The target was the sulfurtransferase TusA from Alphaproteobacteria.

Target sequence: MKDSVENYEIILDTSGTECPIPVLKARRLTSTLKDGTIVKIIATDPLAEADFQHYCSQSNYEYLSCHKQNGKIIIRYKFKNI

Starting nanobody, numbered sequentially along the chain: EVQVVESGGGLVQPGGSLRLSCAASGFSVSAPGIRLGWYRQAPGNQHERVAIILGDGSAYYPDSVKGRFTISRDNAKNTGYLQMNSLKSEDTAVYYCAAIDLSRGFAIYWGQGTQVTVSS

The predicted pose of the binder on its target:
């Protein structure tokens, strides 16, 4: 049975918060997400890249990318409901 | 039970130094999934993170304290430290140690706080 996958994006802005708050906000979001949702994190904490790599690894989410733009850290990962 | 307890706060003159301690119980300060951080709060302000040390020993500081504050840990005593040098009146705050457990969903465990006052 193939997983049902829809590629749409939800943006979570965590600017101005610091570890662990960005991940805790992302975790609270999961109850509203559909399998396959792309989550775009906007962050200002320099730890955000490492935090979300770890969070995705522990949760079995697919870590997609991290880049910096206009003084912000932009992270994308794919939520998986399994 | 995971607990952290701060000590070492007090009154100090501008330009002085203090070392805060964070005694940990119920976990190892050096465990790979543990981060140890120091936060402060002055009256009327939100918490500000002033130092964090990761499991691999990497440490991070905001510009307001970089070069003046150093976080460290002593595995044998299971204790974290914040060395504060060149203190300014702006550093006056209650300082909190926090442990963040990445293996438990980034759960955060706060200490009770210790007062640091920088005044002539």
């Amino acid at each position: 049975m193939k997983d049902s996958v829809e590629n749409y994006e939800i943006i979570l802005d965590t600017s101005g918060t610091e570890c662990p708050i960005p991940v805790l906000k992302a975790r609270r979001l999961t109850s509203t997400l559909k399998d396959g949702t792309i989550v775009k994190i906007i962050a200002t904490d320099p730890l955000a890249e490492a935090d979300f790599q770890h969070y995705c690894s522990q949760s079995n989410y697919e870590y997609l990318s991290c880049h910096k733009q206009n003084g912000k850290i932009i992270i994308r990962y794919k939520f998986k409901n399994i | 039970e995971v607990q952290v307890v701060e000590s070492g706060g007090g009154l100090v003159q501008p330009g002085g130094s203090l070392r805060l301690s964070c005694a940990a119980s119920g976990f190892s300060v050096s465990a790979p999934g543990i981060r140890l951080g120091w936060y402060r709060q002055a009256p009327g302000n939100q918490h500000e993170r002033v130092a964090i040390i990761l499991g691999d020993g990497s440490a991070y500081y905001p510009d307001s304290v970089k070069g003046r504050f150093t976080i460290s840990r002593d595995n044998a005593k299971n204790t974290g430290y914040l060395q504060m040098n060149s203190l300014k009146s702006e550093d006056t705050a209650v300082y909190y140690c926090a442990a963040i457990d990445l293996s438990r969903g980034f759960a955060i465990y706060w200490g009770q706080g210790t007062q640091v006052t920088v005044s002539s």

All structures and outcomes described here were computed predictions, and none was measured experimentally.

The first mutant carried F106I, in the binder's CDR3 loop, where the phenylalanine lay against target residues P20, V23, D51, H54 and Y55. Relative to the starting design, the predicted effect was negative. Isoleucine kept V23 but otherwise shifted to the target's L24 and R27, and neighbouring contacts rearranged. A short, branched side chain probably could not cover the surface that the ring had spanned. The starting design remained the current lead.

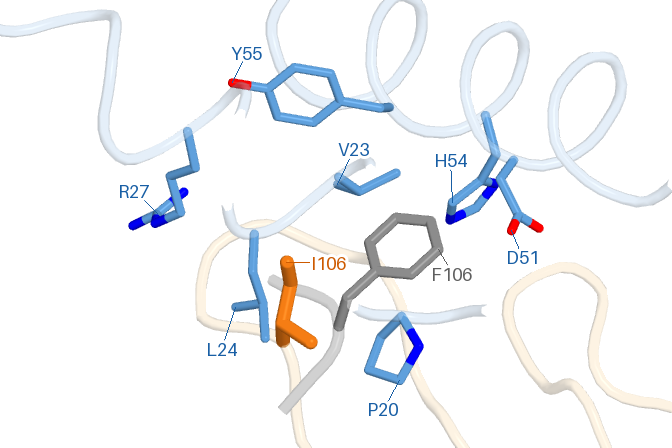
F106I, with the old side chain in gray, the new one in orange, and target residues including P20, V23, R27 and Y55 in blue. The close-ups each come from a single predicted structure, whose polar contacts are dashed; a bond that most other predictions lack is treated as absent in the text.

S103T changed a CDR3 serine that only grazed the target's Q58. The predicted effect was neutral, and the replacement was not kept. Threonine brushed target H54 and Q58 without packing firmly on either, suggesting that its extra methyl group had little to engage at this edge of the interface.

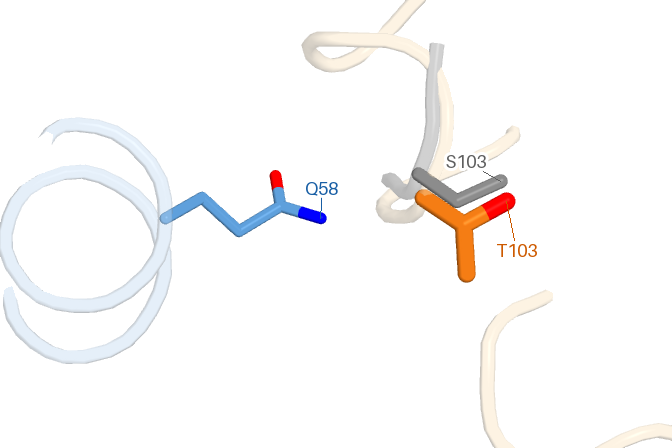
S103T beside target residue Q58.

In CDR1, R35M replaced an arginine that formed a salt bridge with the target's D51. This had a negative predicted effect, so arginine stayed. The mutant could not be placed reliably on the target, leaving its contacts unknown. Methionine is long and flexible like arginine, but offers neither a charge nor a hydrogen bond donor, so it may have left the aspartate without a polar partner.

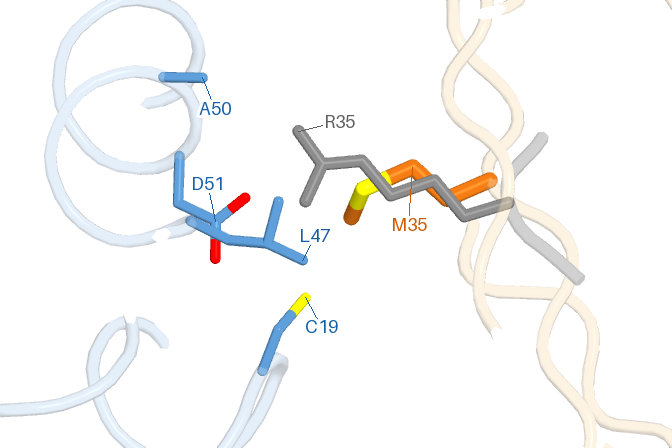
R35M with target residues C19, L47, A50 and D51.

F106M returned to the binder phenylalanine that contacted target P20, V23, D51, H54 and Y55. The predicted effect was negative, and the current lead was unchanged. No dependable model of the complex emerged. Since methionine is also hydrophobic, a reasonable inference was that this site favored the breadth and rigidity of a ring as well as its nonpolar character.

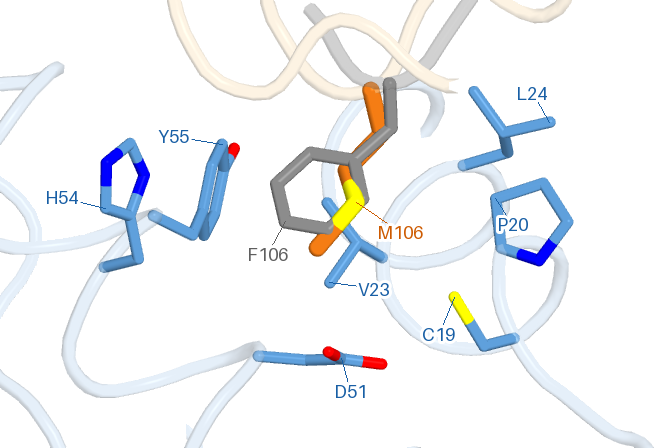
F106M amid target residues including P20, V23, D51, H54 and Y55.

Further along CDR3, I108M altered an isoleucine that rested on the target's P20. The predicted effect was positive, and this mutant became the current lead. Methionine still touched P20. Elsewhere, binder Y60 gained contact with target P46, while hydrogen bonds from binder Y39 to the target's C19 backbone and from the binder's R49 backbone to target E18 disappeared. A more flexible side chain may have let the nanobody settle differently, although these mixed changes did not clearly explain the gain.

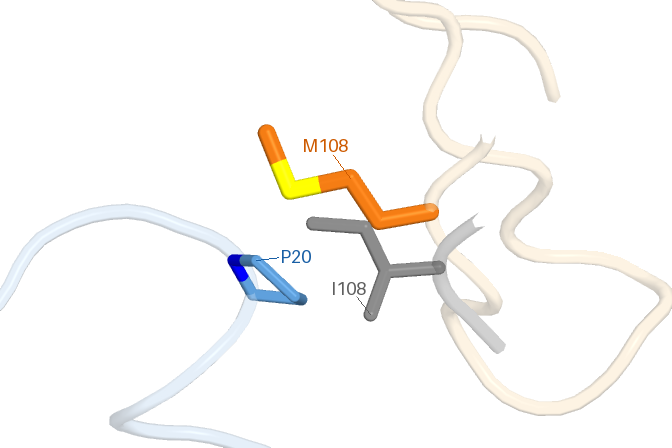
I108M next to target residue P20.

With M108 in place, R35Y exchanged the CDR1 arginine that was paired with the charge of target D51. The replacement had a positive predicted effect and joined I108M in the current lead. Tyrosine formed a hydrogen bond to D51 and also packed against the target's C19 and L47. A positive charge was therefore dispensable here. The likely advantage was that one side chain served both kinds of surface, its hydroxyl satisfying the acid and its ring covering the nonpolar neighbours.

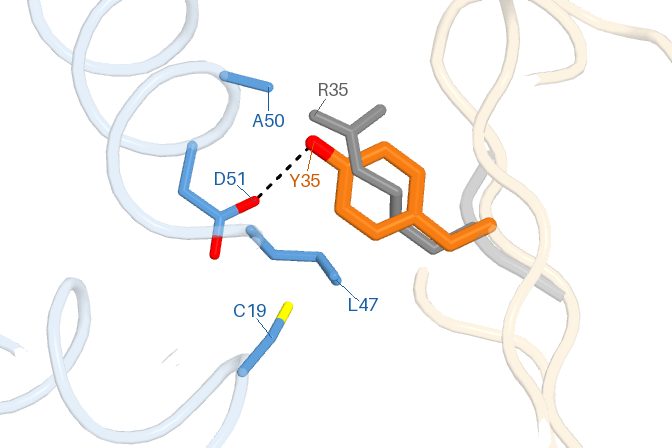
R35Y with target residues C19, L47, A50 and D51.

The next mutant, F106W, changed the CDR3 ring that now touched target P20, V23, D51 and H54. Its predicted effect was positive, and the current lead became I108M+R35Y+F106W. Tryptophan preserved those contacts, reached the target's C19 and Y55, and formed a hydrogen bond with Q58. The indole probably suited this broad site because it extended the flat aromatic surface while supplying an NH donor that phenylalanine lacks.

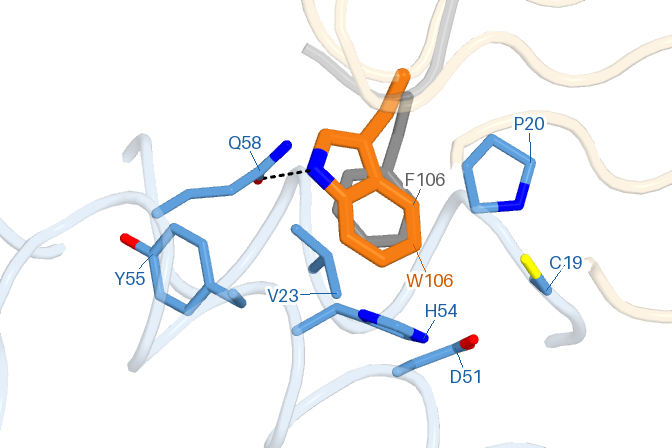
F106W among target residues C19, P20, V23, D51, H54, Y55 and Q58.

In CDR2, I52Y replaced an isoleucine that sat against the target's L47. The predicted effect was strongly negative, and isoleucine was retained. Tyrosine touched both L47 and C19, but binder Y35 lost its contact with L47 and binder W106 lost its contact with C19. The larger residue seemed to compete for target surface that its neighbours had already covered well.

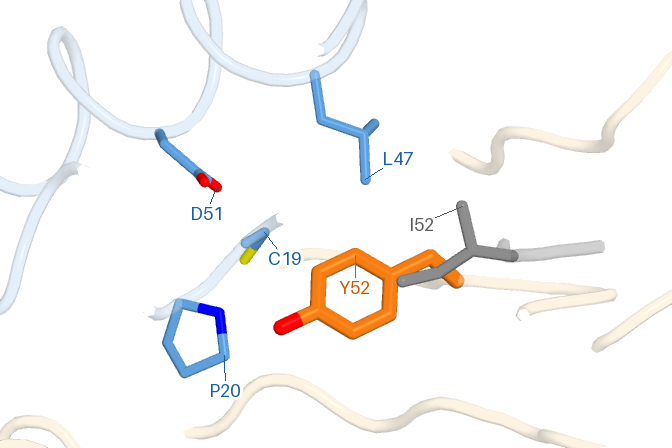
I52Y near target residues C19, P20, L47 and D51.

Y35V altered the CDR1 tyrosine, which in the current lead contacted target C19, L47 and H54 and hydrogen bonded to D51. A large negative predicted effect followed, so the mutant was set aside. Its position on the target was too uncertain to assign contacts. Valine is short and nonpolar, and presumably could neither span the same surface nor provide a partner for D51.

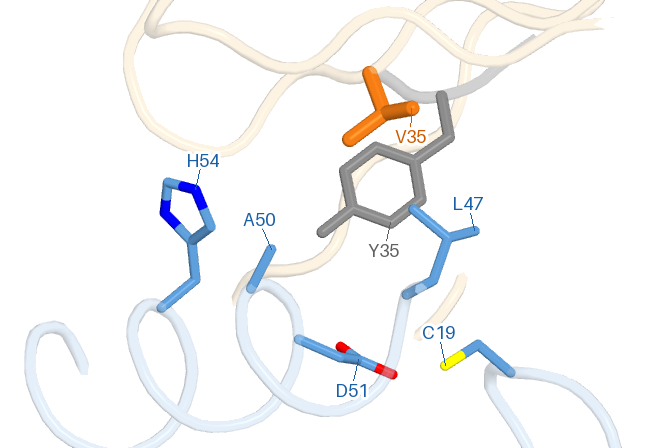
Y35V with target residues C19, L47, A50, D51 and H54.

Y60L changed a CDR2 tyrosine lying against the target's P46 and L47. Here the predicted effect was strongly negative, and the current lead stood. Leucine touched the same residues. Meanwhile, binder W106 lost target C19, traded its hydrogen bond with Q58 for one with D51, and packed against Q58 instead. The local contacts did not explain so large a penalty, though a flat ring at position 60 may have helped set the angle of the whole interface.

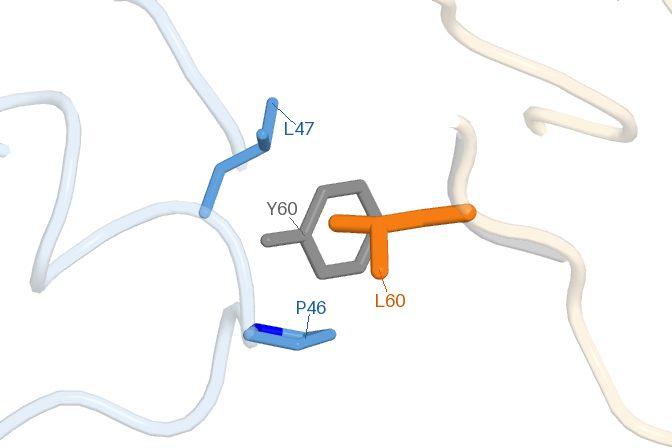
Y60L beside target residues P46 and L47.

W106M replaced the CDR3 tryptophan that covered target C19, P20, V23, D51, H54 and Y55 and hydrogen bonded to Q58. Tryptophan was kept, because the predicted effect was strongly negative. The modelling gave no trustworthy arrangement for this mutant. Together with the earlier isoleucine and methionine replacements, the result suggested that an aliphatic chain was a poor substitute for an aromatic face here.

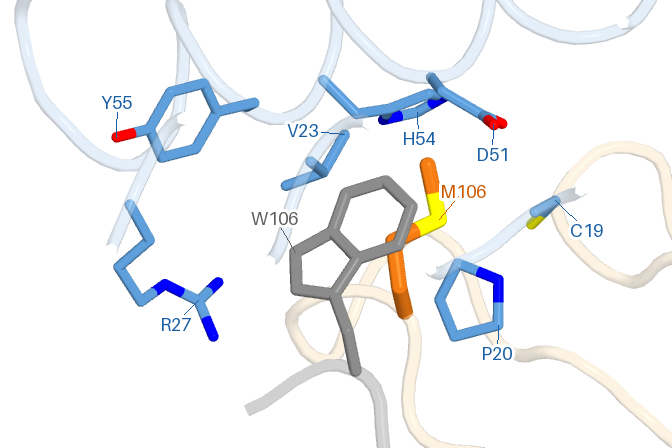
W106M amid target residues including C19, P20, V23, H54 and Y55.

Also in CDR3, L102N changed a leucine whose side chain leaned on the target's H54 and whose backbone hydrogen bonded to Q58. The predicted effect was negative and large, and leucine stayed. Asparagine kept the backbone bond and added a side-chain bond to Q58, but no longer packed against H54. The new bond probably failed to repay that loss, since polar groups must give up interactions with water to pair with each other.

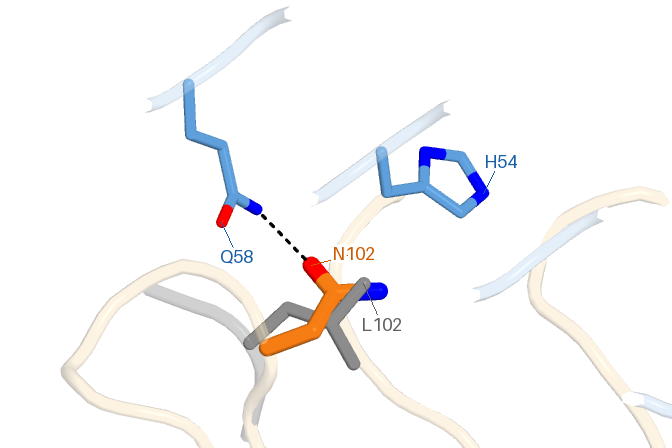
L102N with target residues H54 and Q58.

Y60H put histidine in place of the binder tyrosine that contacted target P46 and L47. This mutant showed a negative predicted effect and was not carried forward. Histidine held on to L47 but lost P46, while binder Y35 parted from target L47 and binder W106 from target C19. The penalty was milder than with leucine, consistent with a smaller, more polar ring doing part of tyrosine's job.

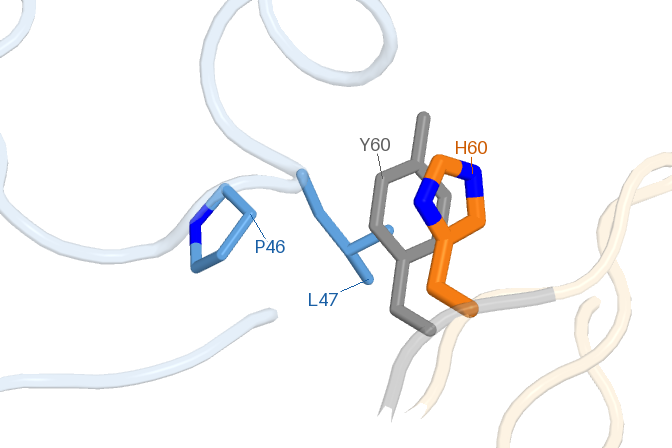
Y60H beside target residues P46 and L47.

L54Y exchanged a CDR2 leucine that packed against the target's L47. Its predicted effect was strongly negative, leaving the current lead as it was. Tyrosine reached beyond L47 to target A50 and H54, and binder Y35 gained a hydrogen bond to H54. However, Y35 lost L47, binder W106 lost target C19, and the backbone of binder G105 lost its bond to target R27. As at position 52, added bulk appeared to win local contacts by disturbing more useful ones.

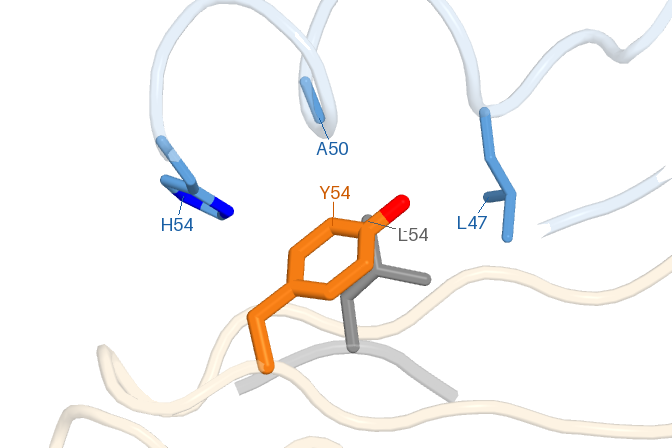
L54Y near target residues L47, A50 and H54.

S103G removed the side chain of the CDR3 serine that lightly touched the target's Q58. The predicted effect was essentially neutral, and serine remained. Glycine made similarly marginal contact with Q58. With threonine and glycine each faring about as well as serine, this side chain seemed to contribute little.

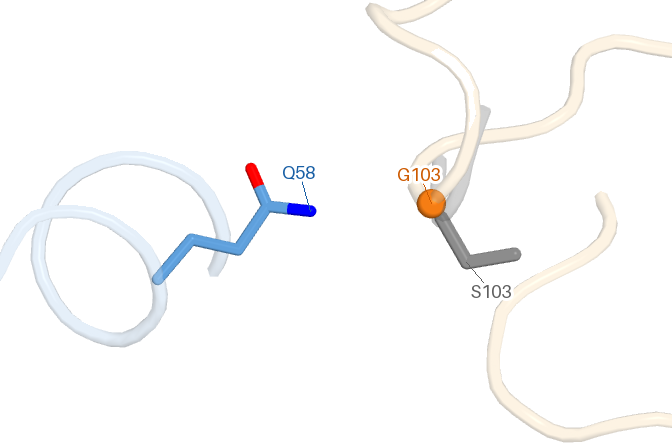
S103G next to target residue Q58.

I100R replaced a CDR3 isoleucine nestled against the target's C19 and P20. The replacement was rejected after a strongly negative predicted effect. No reliable binding geometry was found, so the cause could only be inferred. A long, charged arginine would probably be costly to bury against this compact, largely nonpolar patch.

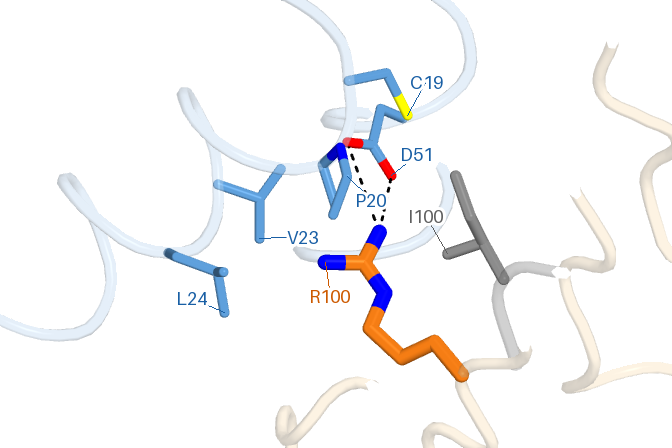
I100R with target residues C19, P20, V23, L24 and D51.

Y60G took away the CDR2 ring that rested on target P46 and L47. The predicted effect was strongly negative, and tyrosine was retained. Glycine made only faint contact with L47, and binder Y35, R49 and I52 all lost their packing on it. Instead, Y35 packed against target D51, I52 touched target C19, and R49 hydrogen bonded to the C19 backbone. This spread of changes supported the idea that Y60 helped seat the surrounding binder residues.

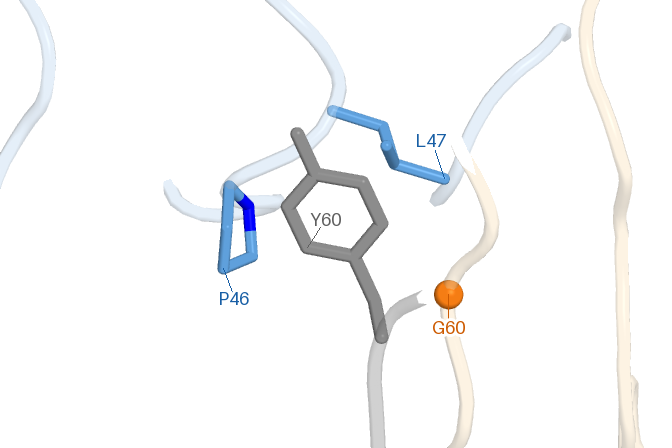
Y60G beside target residues P46 and L47.

Y35F removed the hydroxyl from the CDR1 tyrosine that hydrogen bonded to target D51 and touched C19, L47 and H54. The result was a large negative predicted effect, and the current lead was kept. The complex could not be modelled with confidence. Because the ring was preserved, the comparison pointed to the hydroxyl, most likely through its bond to D51. That reading fitted the whole series, since arginine and tyrosine could donate a hydrogen bond, whereas methionine, valine and phenylalanine could not.

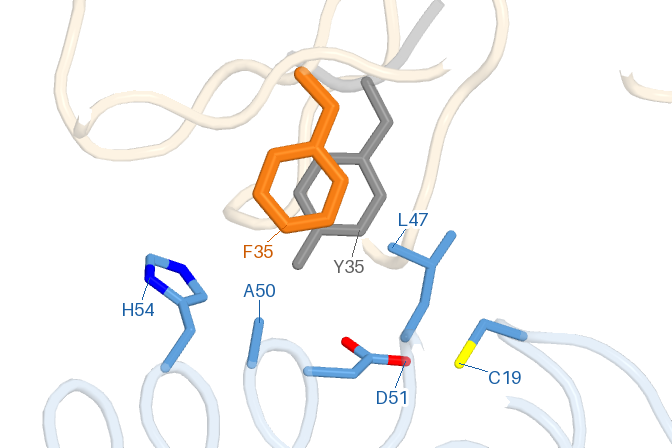
Y35F with target residues C19, L47, A50, D51 and H54.

The best design overall was R35Y+F106W+I108M. Relative to the starting nanobody, its predicted effect was strongly positive, and its interface was modelled with confidence.

Final sequence: EVQVVESGGGLVQPGGSLRLSCAASGFSVSAPGIYLGWYRQAPGNQHERVAIILGDGSAYYPDSVKGRFTISRDNAKNTGYLQMNSLKSEDTAVYYCAAIDLSRGWAMYWGQGTQVTVSS

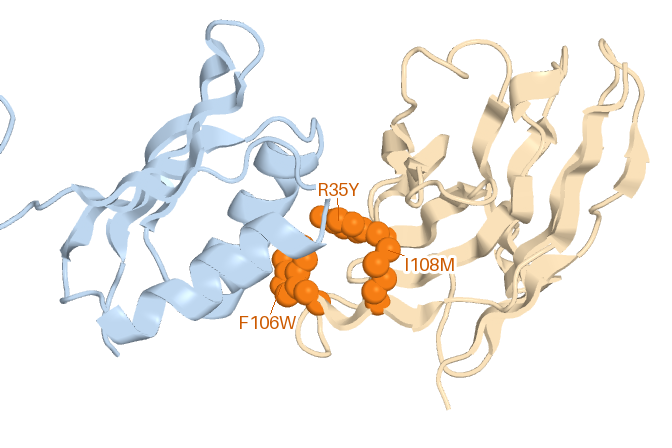
The final complex, with the target in pale blue, the binder in pale orange, and the side chains from R35Y+F106W+I108M as orange spheres.

Against this target, the predictions favored aromatic side chains able to donate a hydrogen bond at binder positions 35 and 106. Tyrosine at 35 engaged the target's D51 while covering C19, L47 and H54. Tryptophan at 106 spanned the target surface from C19, P20 and V23 to D51, H54 and Y55, and bonded to Q58.

Around the target's L47, they favored a tyrosine at binder position 60, which also reached target P46, and moderately sized aliphatic residues at 52 and 54. In CDR3, nonpolar I100 suited target C19 and P20, and L102 suited target H54. Methionine was preferred to isoleucine at 108 for unclear reasons, while 103 tolerated the small residues tried. The final model also included a salt bridge from framework R49 to target D45 and a backbone bond from binder G105 to target R27, though neither position was varied.

The predictions disfavored losing the donor at 35, giving up the large rings at 60 and 106, crowding 52 or 54 with tyrosine, and introducing a charged side chain at 100 or a polar one at 102. Extra contacts tended to be a poor trade when they displaced existing packing on the target's C19, L47 or H54.